# Filling a Greasy Groove with a Charged Rim: Editing a Helical Minibinder

The target is a methyltransferase family protein from Mesangiospermae, shown here as a sequence that may be only one domain of it. The binder is a 78-residue helical minibinder.

Target sequence: MVEAYDSDELRIFDNMYDEGGALGLQFGTGALAIFLQKTFDVDITTSDFDDEEVEENIAHNCRANGVSPVLPHIRHSWGDKFPTSDPDWDLIIASDILLYVKQYPNLIKTLSYLLKSYKIRDKKTGSEAQAPWPAFLMSWRRRIGKEDEAVFFSGCEDAGFAVEHLGSRVYCISLSKT

Starting design: MSVQEDFNSLLELLASNGGPEDFLETVKFFYLALVTIKRDFAPRLSPESRKKLEEVIEEFRDFLKSFDSDDFEDFLED

Backbone model:
Amino acid sequence: MVEAYDSDELRIFDNMYDEGGALGLQFGTGALAIFLQKTFDVDITTSDFDDEEVEENIAHNCRANGVSPVLPHIRHSWGDKFPTSDPDWDLIIASDILLYVKQYPNLIKTLSYLLKSYKIRDKKTGSEAQAPWPAFLMSWRRRIGKEDEAVFFSGCEDAGFAVEHLGSRVYCISLSKT
Amino acid sequence: MSVQEDFNSLLELLASNGGPEDFLETVKFFYLALVTIKRDFAPRLSPESRKKLEEVIEEFRDFLKSFDSDDFEDFLED
């Protein structure tokens, strides 16, 4: 038998960015990423703002929950230069965002880099041109007004993204088809 | 490890880190994330992972149904 390469090919960037909001008690926990890693054979990188204590807390939770080696982690604040070139994450997840309206341009800048620079890693499928990836999956809380909400989603559309409301306060954002 | 054991471990991790409202909203988000993965990203998953995903989604759905009937039924109709 040759080595098995029949693992999941889904690469996820789990951005748990918590700007000190109500989910701050889940700040730097890695819960979704750990669950996905334990349940599925997916390639997950965690990320949060540029803070060593957050990185160590996620690593601690990985070890405590039997995820070894600990998940790779990128310390990155929205709007800053992204530390890697040629991102290839199929799905970017961020929960409980949109708390600070001033951060919306920074988030859109980061999304533009991650989604528009996406490179197909694997030609095995042969159909990547029609794929629904890359995509950004996000949630927000009722801590902002409808006008502020519209500012973000209009900004996404202006940046060339399509916005789909999935239910509740959850949205999927992907590259707009011209 | 079984899907139910992984689900229960997740619930414990979430419960240790927030209040009841935050916990339930986080579980709802995880549910929609999994449904989206099934809808759009199944081609990136192995057949075994696709089967597990169906089981996991059902665990989340059953758990969420235990909390609220009216608004929640609309949420789960996906």
């Amino acid at each position: 038998m040759v080595e098995a390469y029949d693992s999941d090919e889904l690469r996820i960037f789990d951005n748990m960015y918590d700007e000190g909001g109500a989910l701050g008690l889940q700040f730097g926990t890695g819960a979704l990423a750990i669950f996905l890693q334990k349940t599925f054979d997916v390639d997950i990188t965690t990320s949060d703002f540029d803070d060593e204590e957050v990185e160590e807390n996620i690593a601690h939770n990985c070890r405590a929950n039997g995820v070894s080696p600990v998940l790779p982690h990128i310390r990155h604040s929205w709007g800053d230069k992204f530390p890697t070139s040629d991102p290839d994450w199929d799905l970017i997840i961020a929960s409980d965002i949109l708390l600070y309206v001033k951060q919306y341009p920074n988030l859109i800048k980061t999304l533009s880099y991650l989604l528009k620079s996406y490179k197909i890693r694997d030609k095995k499928t042969g159909s990547e041109a029609q794929a629904p990836w890359p995509a950004f999956l996000m949630s927000w809380r009722r801590r902002i007004g409808k006008e502020d909400e519209a500012v973000f989603f209009s900004g996404c559309e202006d940046a060339g993204f399509a916005v789909e409301h999935l239910g509740s306060r959850v949205y999927c954002i992907s590259l707009s088809k011209t | 490890m079984s899907v139910q054991e992984d689900f229960n471990s997740l619930l414990e991790l979430l419960a240790s880190n927030g209040g009841p409202e935050d916990f339930l909203e986080t579980v709802k988000f995880f549910y929609l994330a999994l449904v989206t993965i099934k809808r759009d990203f199944a081609p990136r998953l192995s057949p075994e992972s696709r089967k597990k995903l169906e089981e996991v989604i059902e665990e989340f759905r059953d758990f969420l149904k235990s909390f609220d009937s009216d608004d929640f039924e609309d949420f789960l109709e996906d």

The site poses a mixed chemical problem. Its middle is largely nonpolar: target helix residues A31, L32, F35 and L36 lie near strand residues such as I93, L137 and V170. Around this surface sit charged residues, including the target's D8, E9, D90, K38 and R169, along with exposed backbone that can hydrogen-bond. A binder must cover the greasy part while giving the polar rim suitable partners.

Every structure and every outcome below comes from a prediction model; none was measured in the laboratory. Each mutant is compared with the reference, meaning the best design so far, which at first is the starting design.

## L13F and A33V

The mutant carrying L13F (helix 1) and A33V (helix 2) came out ahead in the prediction. L13 had packed on the target's A31; F13 reached T29, A31 and N61. A33 had only grazed the target's L137, whereas V33 packed on both L32 and L137. The likely reason is that larger nonpolar side chains covered more of the surface, though the two edits were not separated. Both were carried into the new reference.

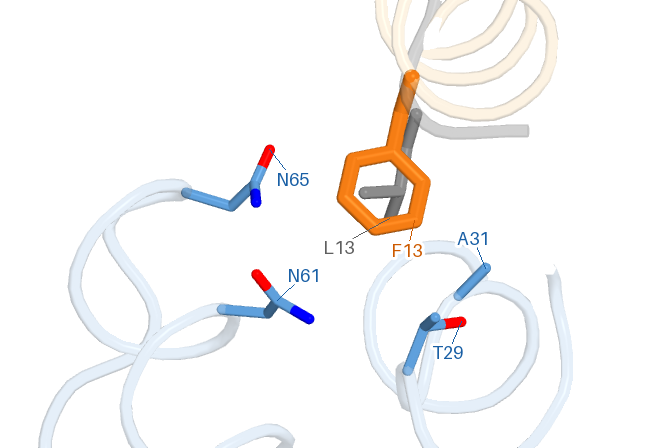
L13F in close-up, with the old side chain in gray, the new one in orange and target residues T29, A31, N61 and N65 in blue. In every panel, a dashed line is a polar contact in that particular model; a bond that most other predictions lack is treated as absent in the text.

## L34E, F41Q and S46M

This mutant, with two edits in helix 2 and one in the following loop, ranked far worse, and the reference stood. Before the edits, L34 lay near the target's F35, L36 and F40, F41 packed on L10, D90, L91 and W133, and S46 hydrogen-bonded to D8 through both backbone and side chain. The model gave no trustworthy placement for the mutant, so its new contacts cannot be read. A charged glutamate beside nonpolar residues is a plausible contributor, but the three effects are entangled.

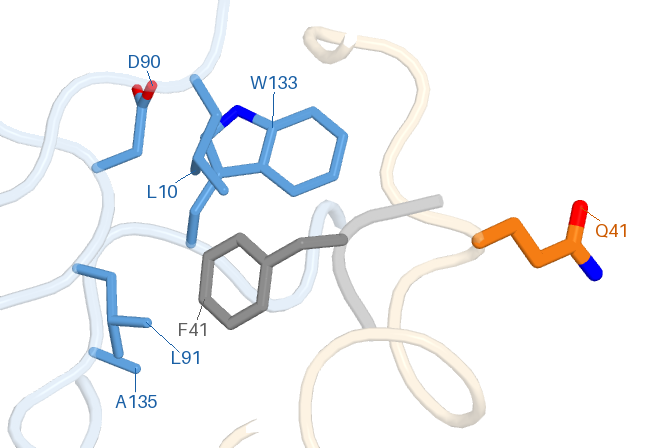
F41Q, laid onto the earlier design's pose, beside target residues L10, D90, L91, W133 and A135.

## F29L and D40V

Together, these helix 2 edits were computed to be unfavorable, so neither was kept. F29 had packed on the target's I93, S95, M138, S139 and V170; L29 held on to only S95 and S139. At position 40, valine packed on P132 just as aspartate had. The loss may reflect leucine's smaller, non-aromatic side chain at 29, although a cost from D40V cannot be excluded.

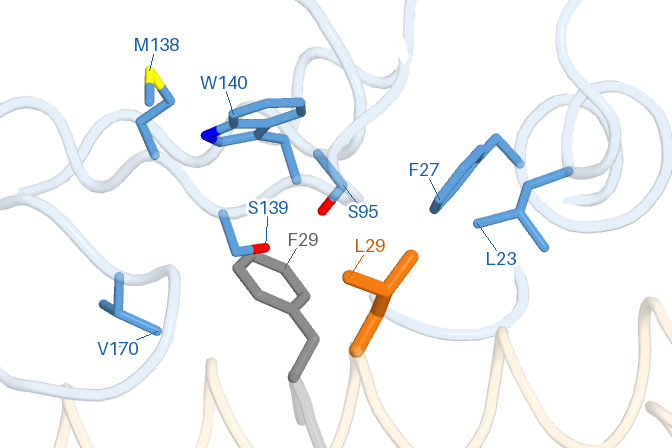
F29L in close-up, with target residues L23, F27, S95, M138, S139, W140 and V170.

## G18W and T36L

Predicted affinity was essentially unchanged with G18W, in the loop after helix 1, and T36L, in helix 2. The reference was retained. G18 had made only slight contact with the target's L25, while W18 packed on Q26 and T29. L36 kept T36's contact with L137 and added C172. Elsewhere, the binder's R44 lost its packing and salt bridge with E9, which may have offset the added nonpolar contact.

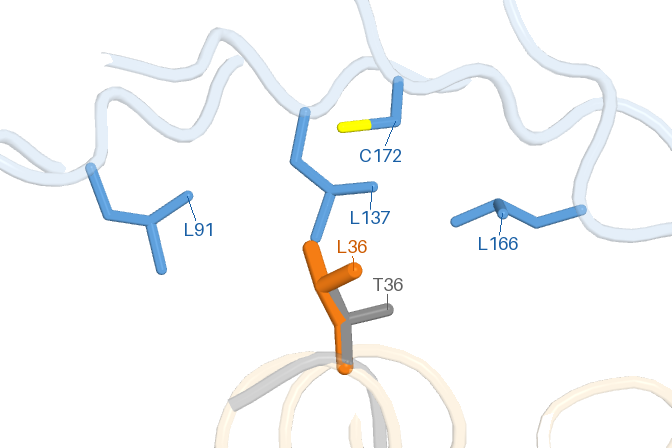
T36L in close-up, with target residues L91, L137, L166 and C172.

## N17Q, F30M and F41Y

The mutant with N17Q in helix 1 and F30M and F41Y in helix 2 ranked level with the reference, which stayed in place. Q17, like N17, made only passing contact. M30 packed on the target's A31 and L32, as F30 had. Y41 preserved all of F41's packing, on L10, D90, L91 and W133, and its side chain gained a hydrogen bond to the backbone of D90. Probably the outcome was flat because the nonpolar contacts were largely preserved.

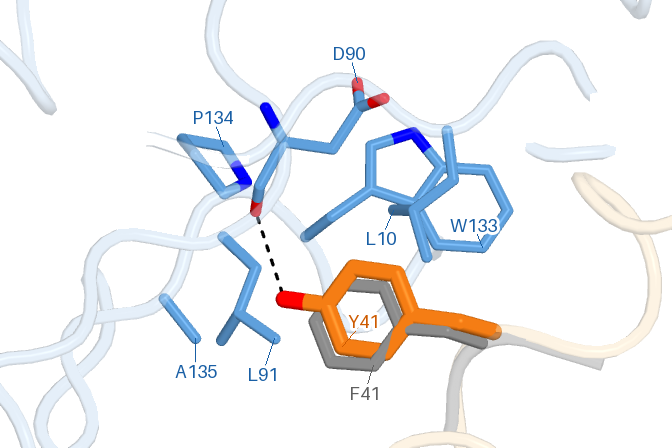
F41Y in close-up, with target residues L10, D90, L91, W133, P134 and A135.

## L10E, F41Q and L45V

With L10E in helix 1, F41Q in helix 2 and L45V in the loop after it, the mutant fell behind in the prediction and was set aside. L10 had packed on the target's F35; E10 found no lasting partner. Q41 gave up D90, L91 and W133 as packing partners, keeping L10 and adding P132, while its side chain hydrogen-bonded to the backbone of D90. V45 merely brushed D8, where L45 had packed on D8 and L10. Replacing nonpolar side chains with polar or smaller ones probably weakened the fit, with no way to divide the blame.

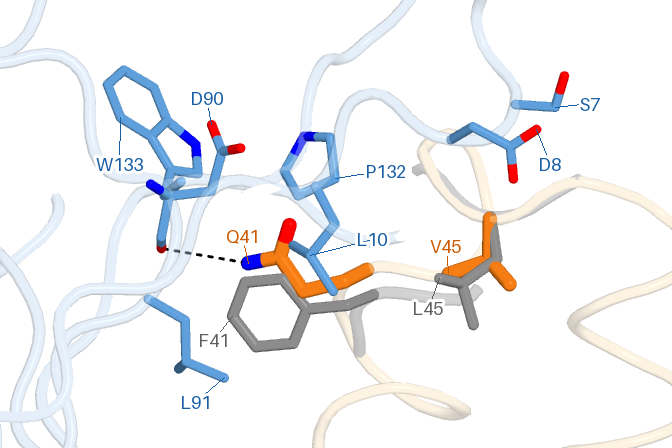
F41Q and L45V in close-up, with target residues S7, D8, L10, D90, L91, P132 and W133.

## D6V, S16E and K52R

This mutant, edited twice in helix 1 and once in helix 3, is expected to enhance affinity, and all three edits entered the reference. D6 had only skimmed the target's F35, K38 and T39, whereas V6 packed on F35 and K38. Position 16 touched nothing on the target before or after. K52 had packed on F40; the side chain of R52 instead hydrogen-bonded to the backbones of K38 and T39. A nonpolar side chain against F35 is a reasonable part of the explanation, but the gain belongs to the set.

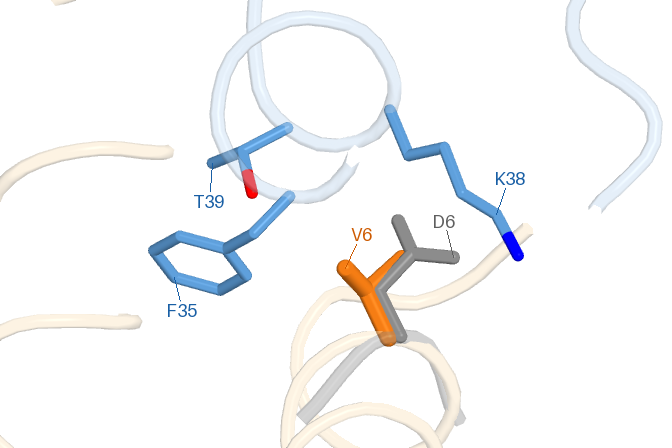
D6V in close-up, with target residues F35, K38 and T39.

## R44Q, L53V and F60N

Predicted affinity fell sharply with R44Q in helix 2 and L53V and F60N in helix 3; the reference was unchanged. R44 had formed salt bridges with the target's E9 and D90. Q44 kept the backbone pairing with E9 and L10 and the packing on L10 and W133, but not those charge pairs. V53 still packed on F40, while N60 lost F60's contact with F35. Uncharged glutamine cannot form a salt bridge, which probably accounts for some of the drop.

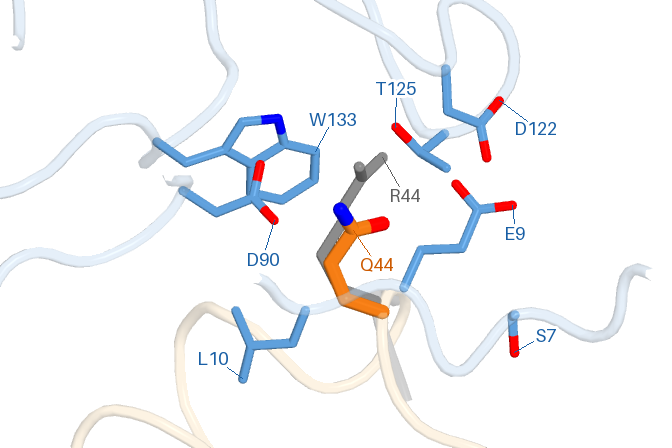
R44Q in close-up, with target residues S7, E9, L10, D90, D122, T125 and W133.

## L10V, D40A and F60I

The mutant combining L10V (helix 1), D40A (helix 2) and F60I (helix 3) ranked far worse and was dropped. V10 still packed on the target's F35, and A40 still packed on P132. I60 only grazed F35, where F60 had packed firmly. Losing an aromatic ring at 60 may have mattered, but these modest contact changes do not fully explain so large a decline.

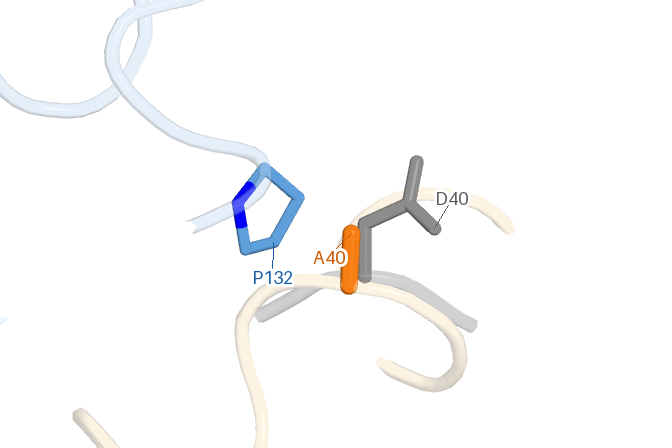
D40A in close-up, with target residue P132.

## M1Q, E25Q and L34F

These edits, at the N-terminal loop and two positions in helix 2, left the ranking about where it was, and the reference held. Q1, like M1, barely met the target's K38. Q25 kept E25's hydrogen bond to S168 and also packed on R169. F34 retained L34's packing on F35 and F40 and extended to L32 and L36. Another nonpolar side chain evidently suited position 34, but the broader contact brought no predicted gain.

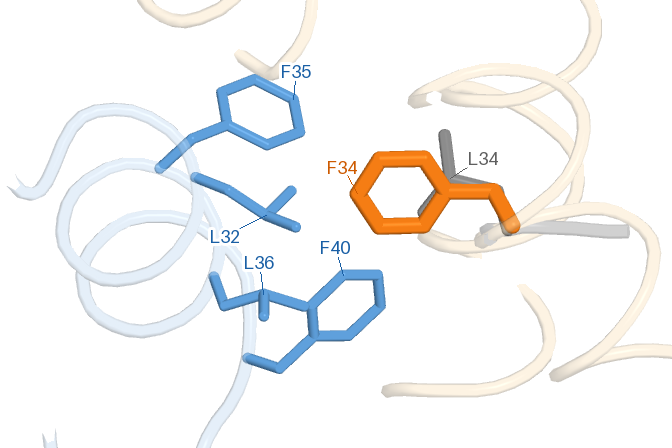
L34F in close-up, with target residues L32, F35, L36 and F40.

## E25D, F29Y and D40P

All in helix 2, these edits are together expected to reduce affinity, so the reference remained. D25 lost the hydrogen bond to the target's S168 and lay only loosely near R141. Y29 kept F29's packing on I93, S95, S139 and V170, and its side chain hydrogen-bonded to the backbone of A94. P40 still packed on P132. Proline often disturbs a helix, a possible cost here, but the contacts do not settle which edit was responsible.

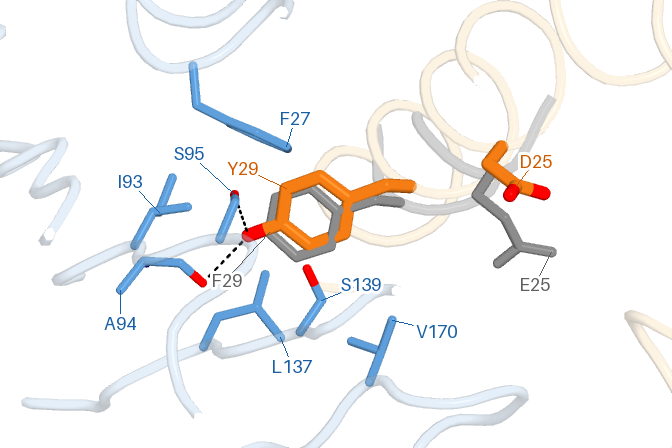
F29Y and E25D in close-up, with target residues F27, I93, A94, S95, L137, S139 and V170.

## L10D, F29R and S49M

Here, edits in helices 1, 2 and 3 were computed to be strongly unfavorable, and none was adopted. The binder's pose shifted. D10 exchanged contact with the target's F35 for a salt bridge with K38 and packing on K38 and N65. R29 merely skimmed S95, abandoning I93, S139 and V170. M49 packed on F40 and D41 in place of S49's hydrogen bond to D8. A charged arginine was probably a poor replacement for phenylalanine in this largely nonpolar pocket, though the edits acted together.

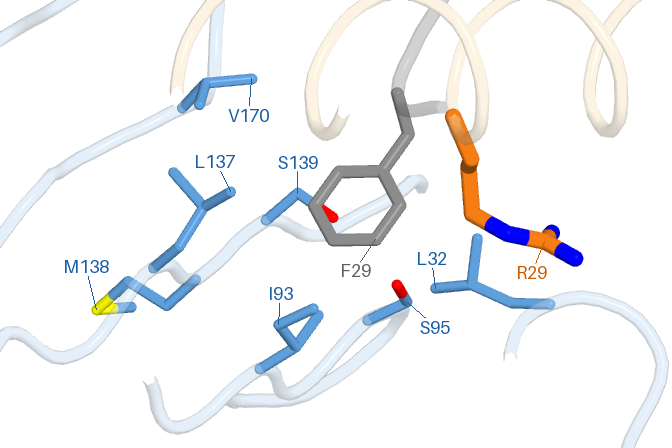
F29R in close-up, with target residues L32, I93, S95, L137, M138, S139 and V170.

## L34I and S46Y

With L34I in helix 2 and S46Y in the next loop, the mutant was predicted to be neither better nor worse, and the reference was kept. I34 still packed on the target's F40 but not on F35. S46 had hydrogen-bonded to D8 and to the backbone of D6; Y46 instead packed on Y5 and D41, with its side chain hydrogen-bonding to Y5's backbone. One polar arrangement seems to have replaced another at similar predicted value.

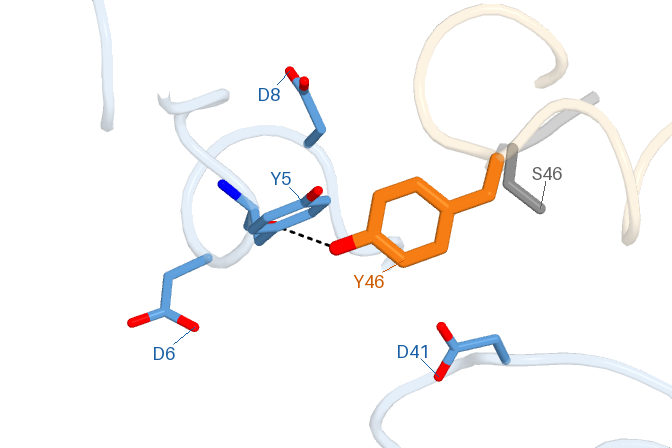
S46Y in close-up, with target residues Y5, D6, D8 and D41.

## N17R and F30Y

Swapping N17 for arginine in helix 1 and F30 for tyrosine in helix 2 produced no real change in rank, so the reference carried on. R17 only brushed the target's T29. Y30 kept packing on L32 and lost A31, but its side chain gained a hydrogen bond to the backbone of L32. That polar contact may have compensated for the packing lost.

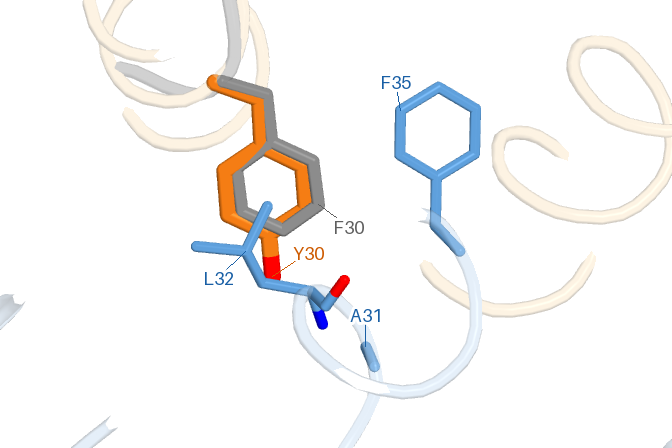
F30Y in close-up, with target residues A31, L32 and F35.

## F29Y and R52Y

The pair F29Y (helix 2) and R52Y (helix 3) came out far behind in the prediction; both edits were rejected. Y29 kept all of F29's packing and gained a side-chain hydrogen bond to the backbone of the target's L137. Y52 packed on T39 but lost R52's hydrogen bonds to the backbones of K38 and T39. Those missing polar contacts may have contributed, yet the contacts alone do not make the size of the fall obvious.

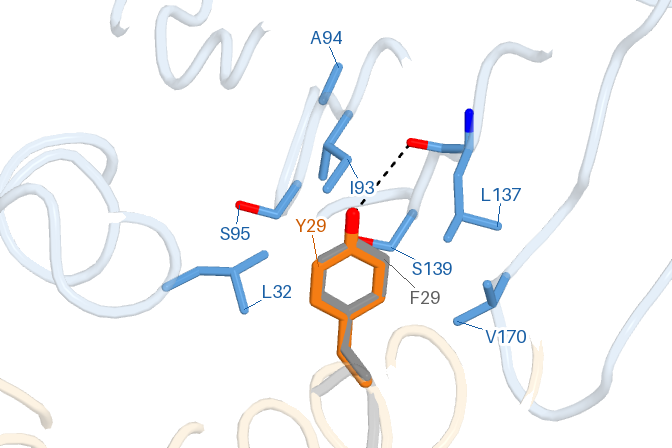
F29Y in close-up, with target residues L32, I93, A94, S95, L137, S139 and V170.

## F30Y and L45F

Predicted affinity held steady when F30Y in helix 2 was joined by L45F in the adjoining loop, and the reference was not replaced. Y30 again packed on the target's L32 and hydrogen-bonded to its backbone. F45 kept L45's packing on D8 and L10 and added F40 and V42. The larger ring fitted, but other contacts were lost, including R44's salt bridge with E9, perhaps canceling the benefit.

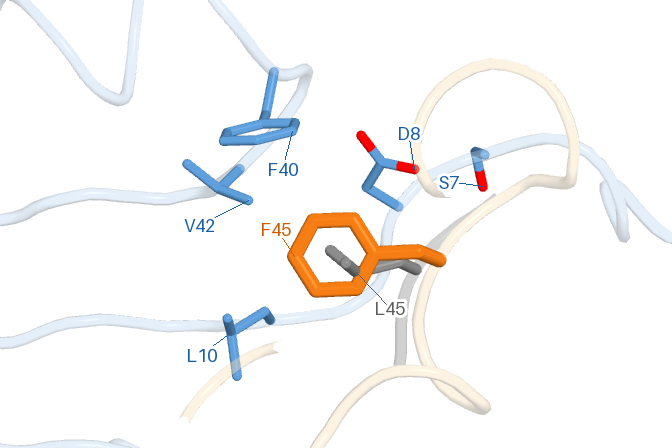
L45F in close-up, with target residues S7, D8, L10, F40 and V42.

## L45V and F60L

In this mutant, L45V in the loop and F60L in helix 3 ranked worse as a pair, leaving the reference as it was. V45 still packed on the target's L10 but lost D8. L60 had no lasting contact, whereas F60 had packed on F35. Both replacements were smaller, which may explain the weaker coverage; their separate contributions remain unknown.

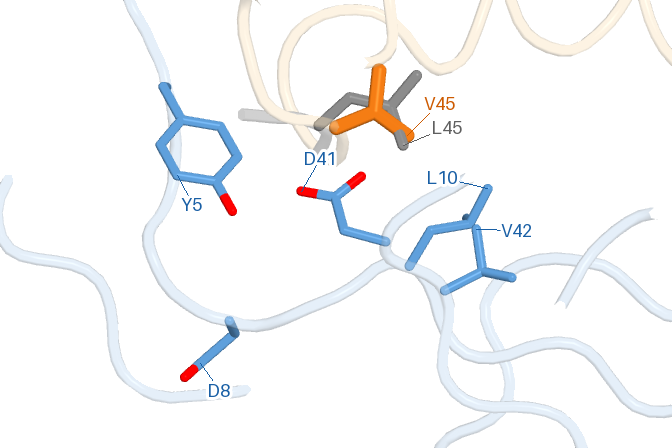
L45V in close-up, with target residues Y5, D8, L10, D41 and V42.

## F30Y, L32Y and E48R

The mutant with F30Y and L32Y in helix 2 and E48R in helix 3 was computed to be favorable, and its three edits were carried forward. Y30 once more packed on the target's L32 and hydrogen-bonded to its backbone. Y32 retained L32's packing on L166, G167 and V170 and added S168. Position 48 touched nothing on the target either way. The broader aromatic surface at 32 is a plausible source of the gain, since F30Y had accompanied flat results before, but E48R was not tested apart from it.

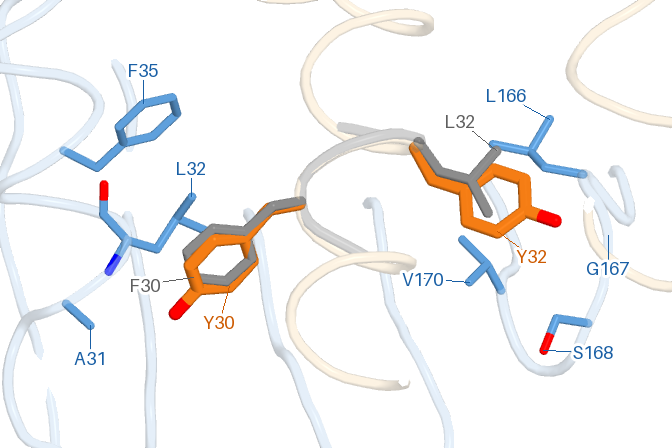
L32Y and F30Y in close-up, with target residues A31, L32, F35, L166, G167, S168 and V170.

## The final design

This last mutant is the overall best, and it is predicted to rank far better than the starting design. It carries D6V, L13F, S16E, F30Y, L32Y, A33V, E48R and K52R.

Final sequence: MSVQEVFNSLLEFLAENGGPEDFLETVKFYYYVLVTIKRDFAPRLSPRSRKRLEEVIEEFRDFLKSFDSDDFEDFLED

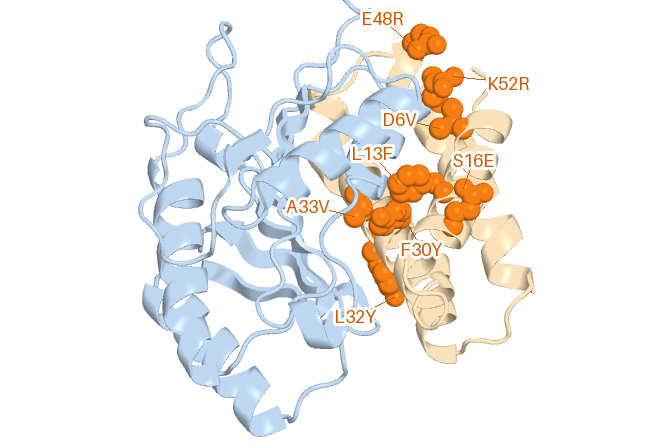
The whole final complex, with the target in pale blue, the binder in pale orange and the side chains that differ from the start as orange spheres.

## What this target wants from a binder

The predictions favor a nonpolar core built from helices 1 and 2 and supported by helix 3. Phenylalanine at 29 covers the target's strand surface; leucine, arginine and tyrosine there all appeared in mutants that fell behind, even when tyrosine kept the packing. Phenylalanine at 60 looks similarly valuable against F35, since asparagine, isoleucine and leucine all accompanied losses. Leucine at 10 also seems worth keeping. These edits always came with others, so the lessons are strong hints rather than isolated effects.

Some positions accept a range. Position 34 tolerated leucine, isoleucine or phenylalanine, but glutamate appeared in a failed combination. Position 41 suits phenylalanine or tyrosine, while glutamine came with losses. Position 30 accepted phenylalanine, methionine or tyrosine, and position 45 took leucine or phenylalanine better than valine. Valine at 6 and 33, phenylalanine at 13 and tyrosine at 32 all arrived in improved sets.

At the rim, the predictions favor arginine at 44, facing the target's E9 and D90, and arginine at 52, reaching the backbones of K38 and T39. Position 40 is less clear: valine, alanine and proline all accompanied losses although packing on P132 survived, so aspartate is the cautious choice. Above all, avoid placing charge in the nonpolar core, shrinking its large side chains, or assuming that an added contact will raise predicted affinity.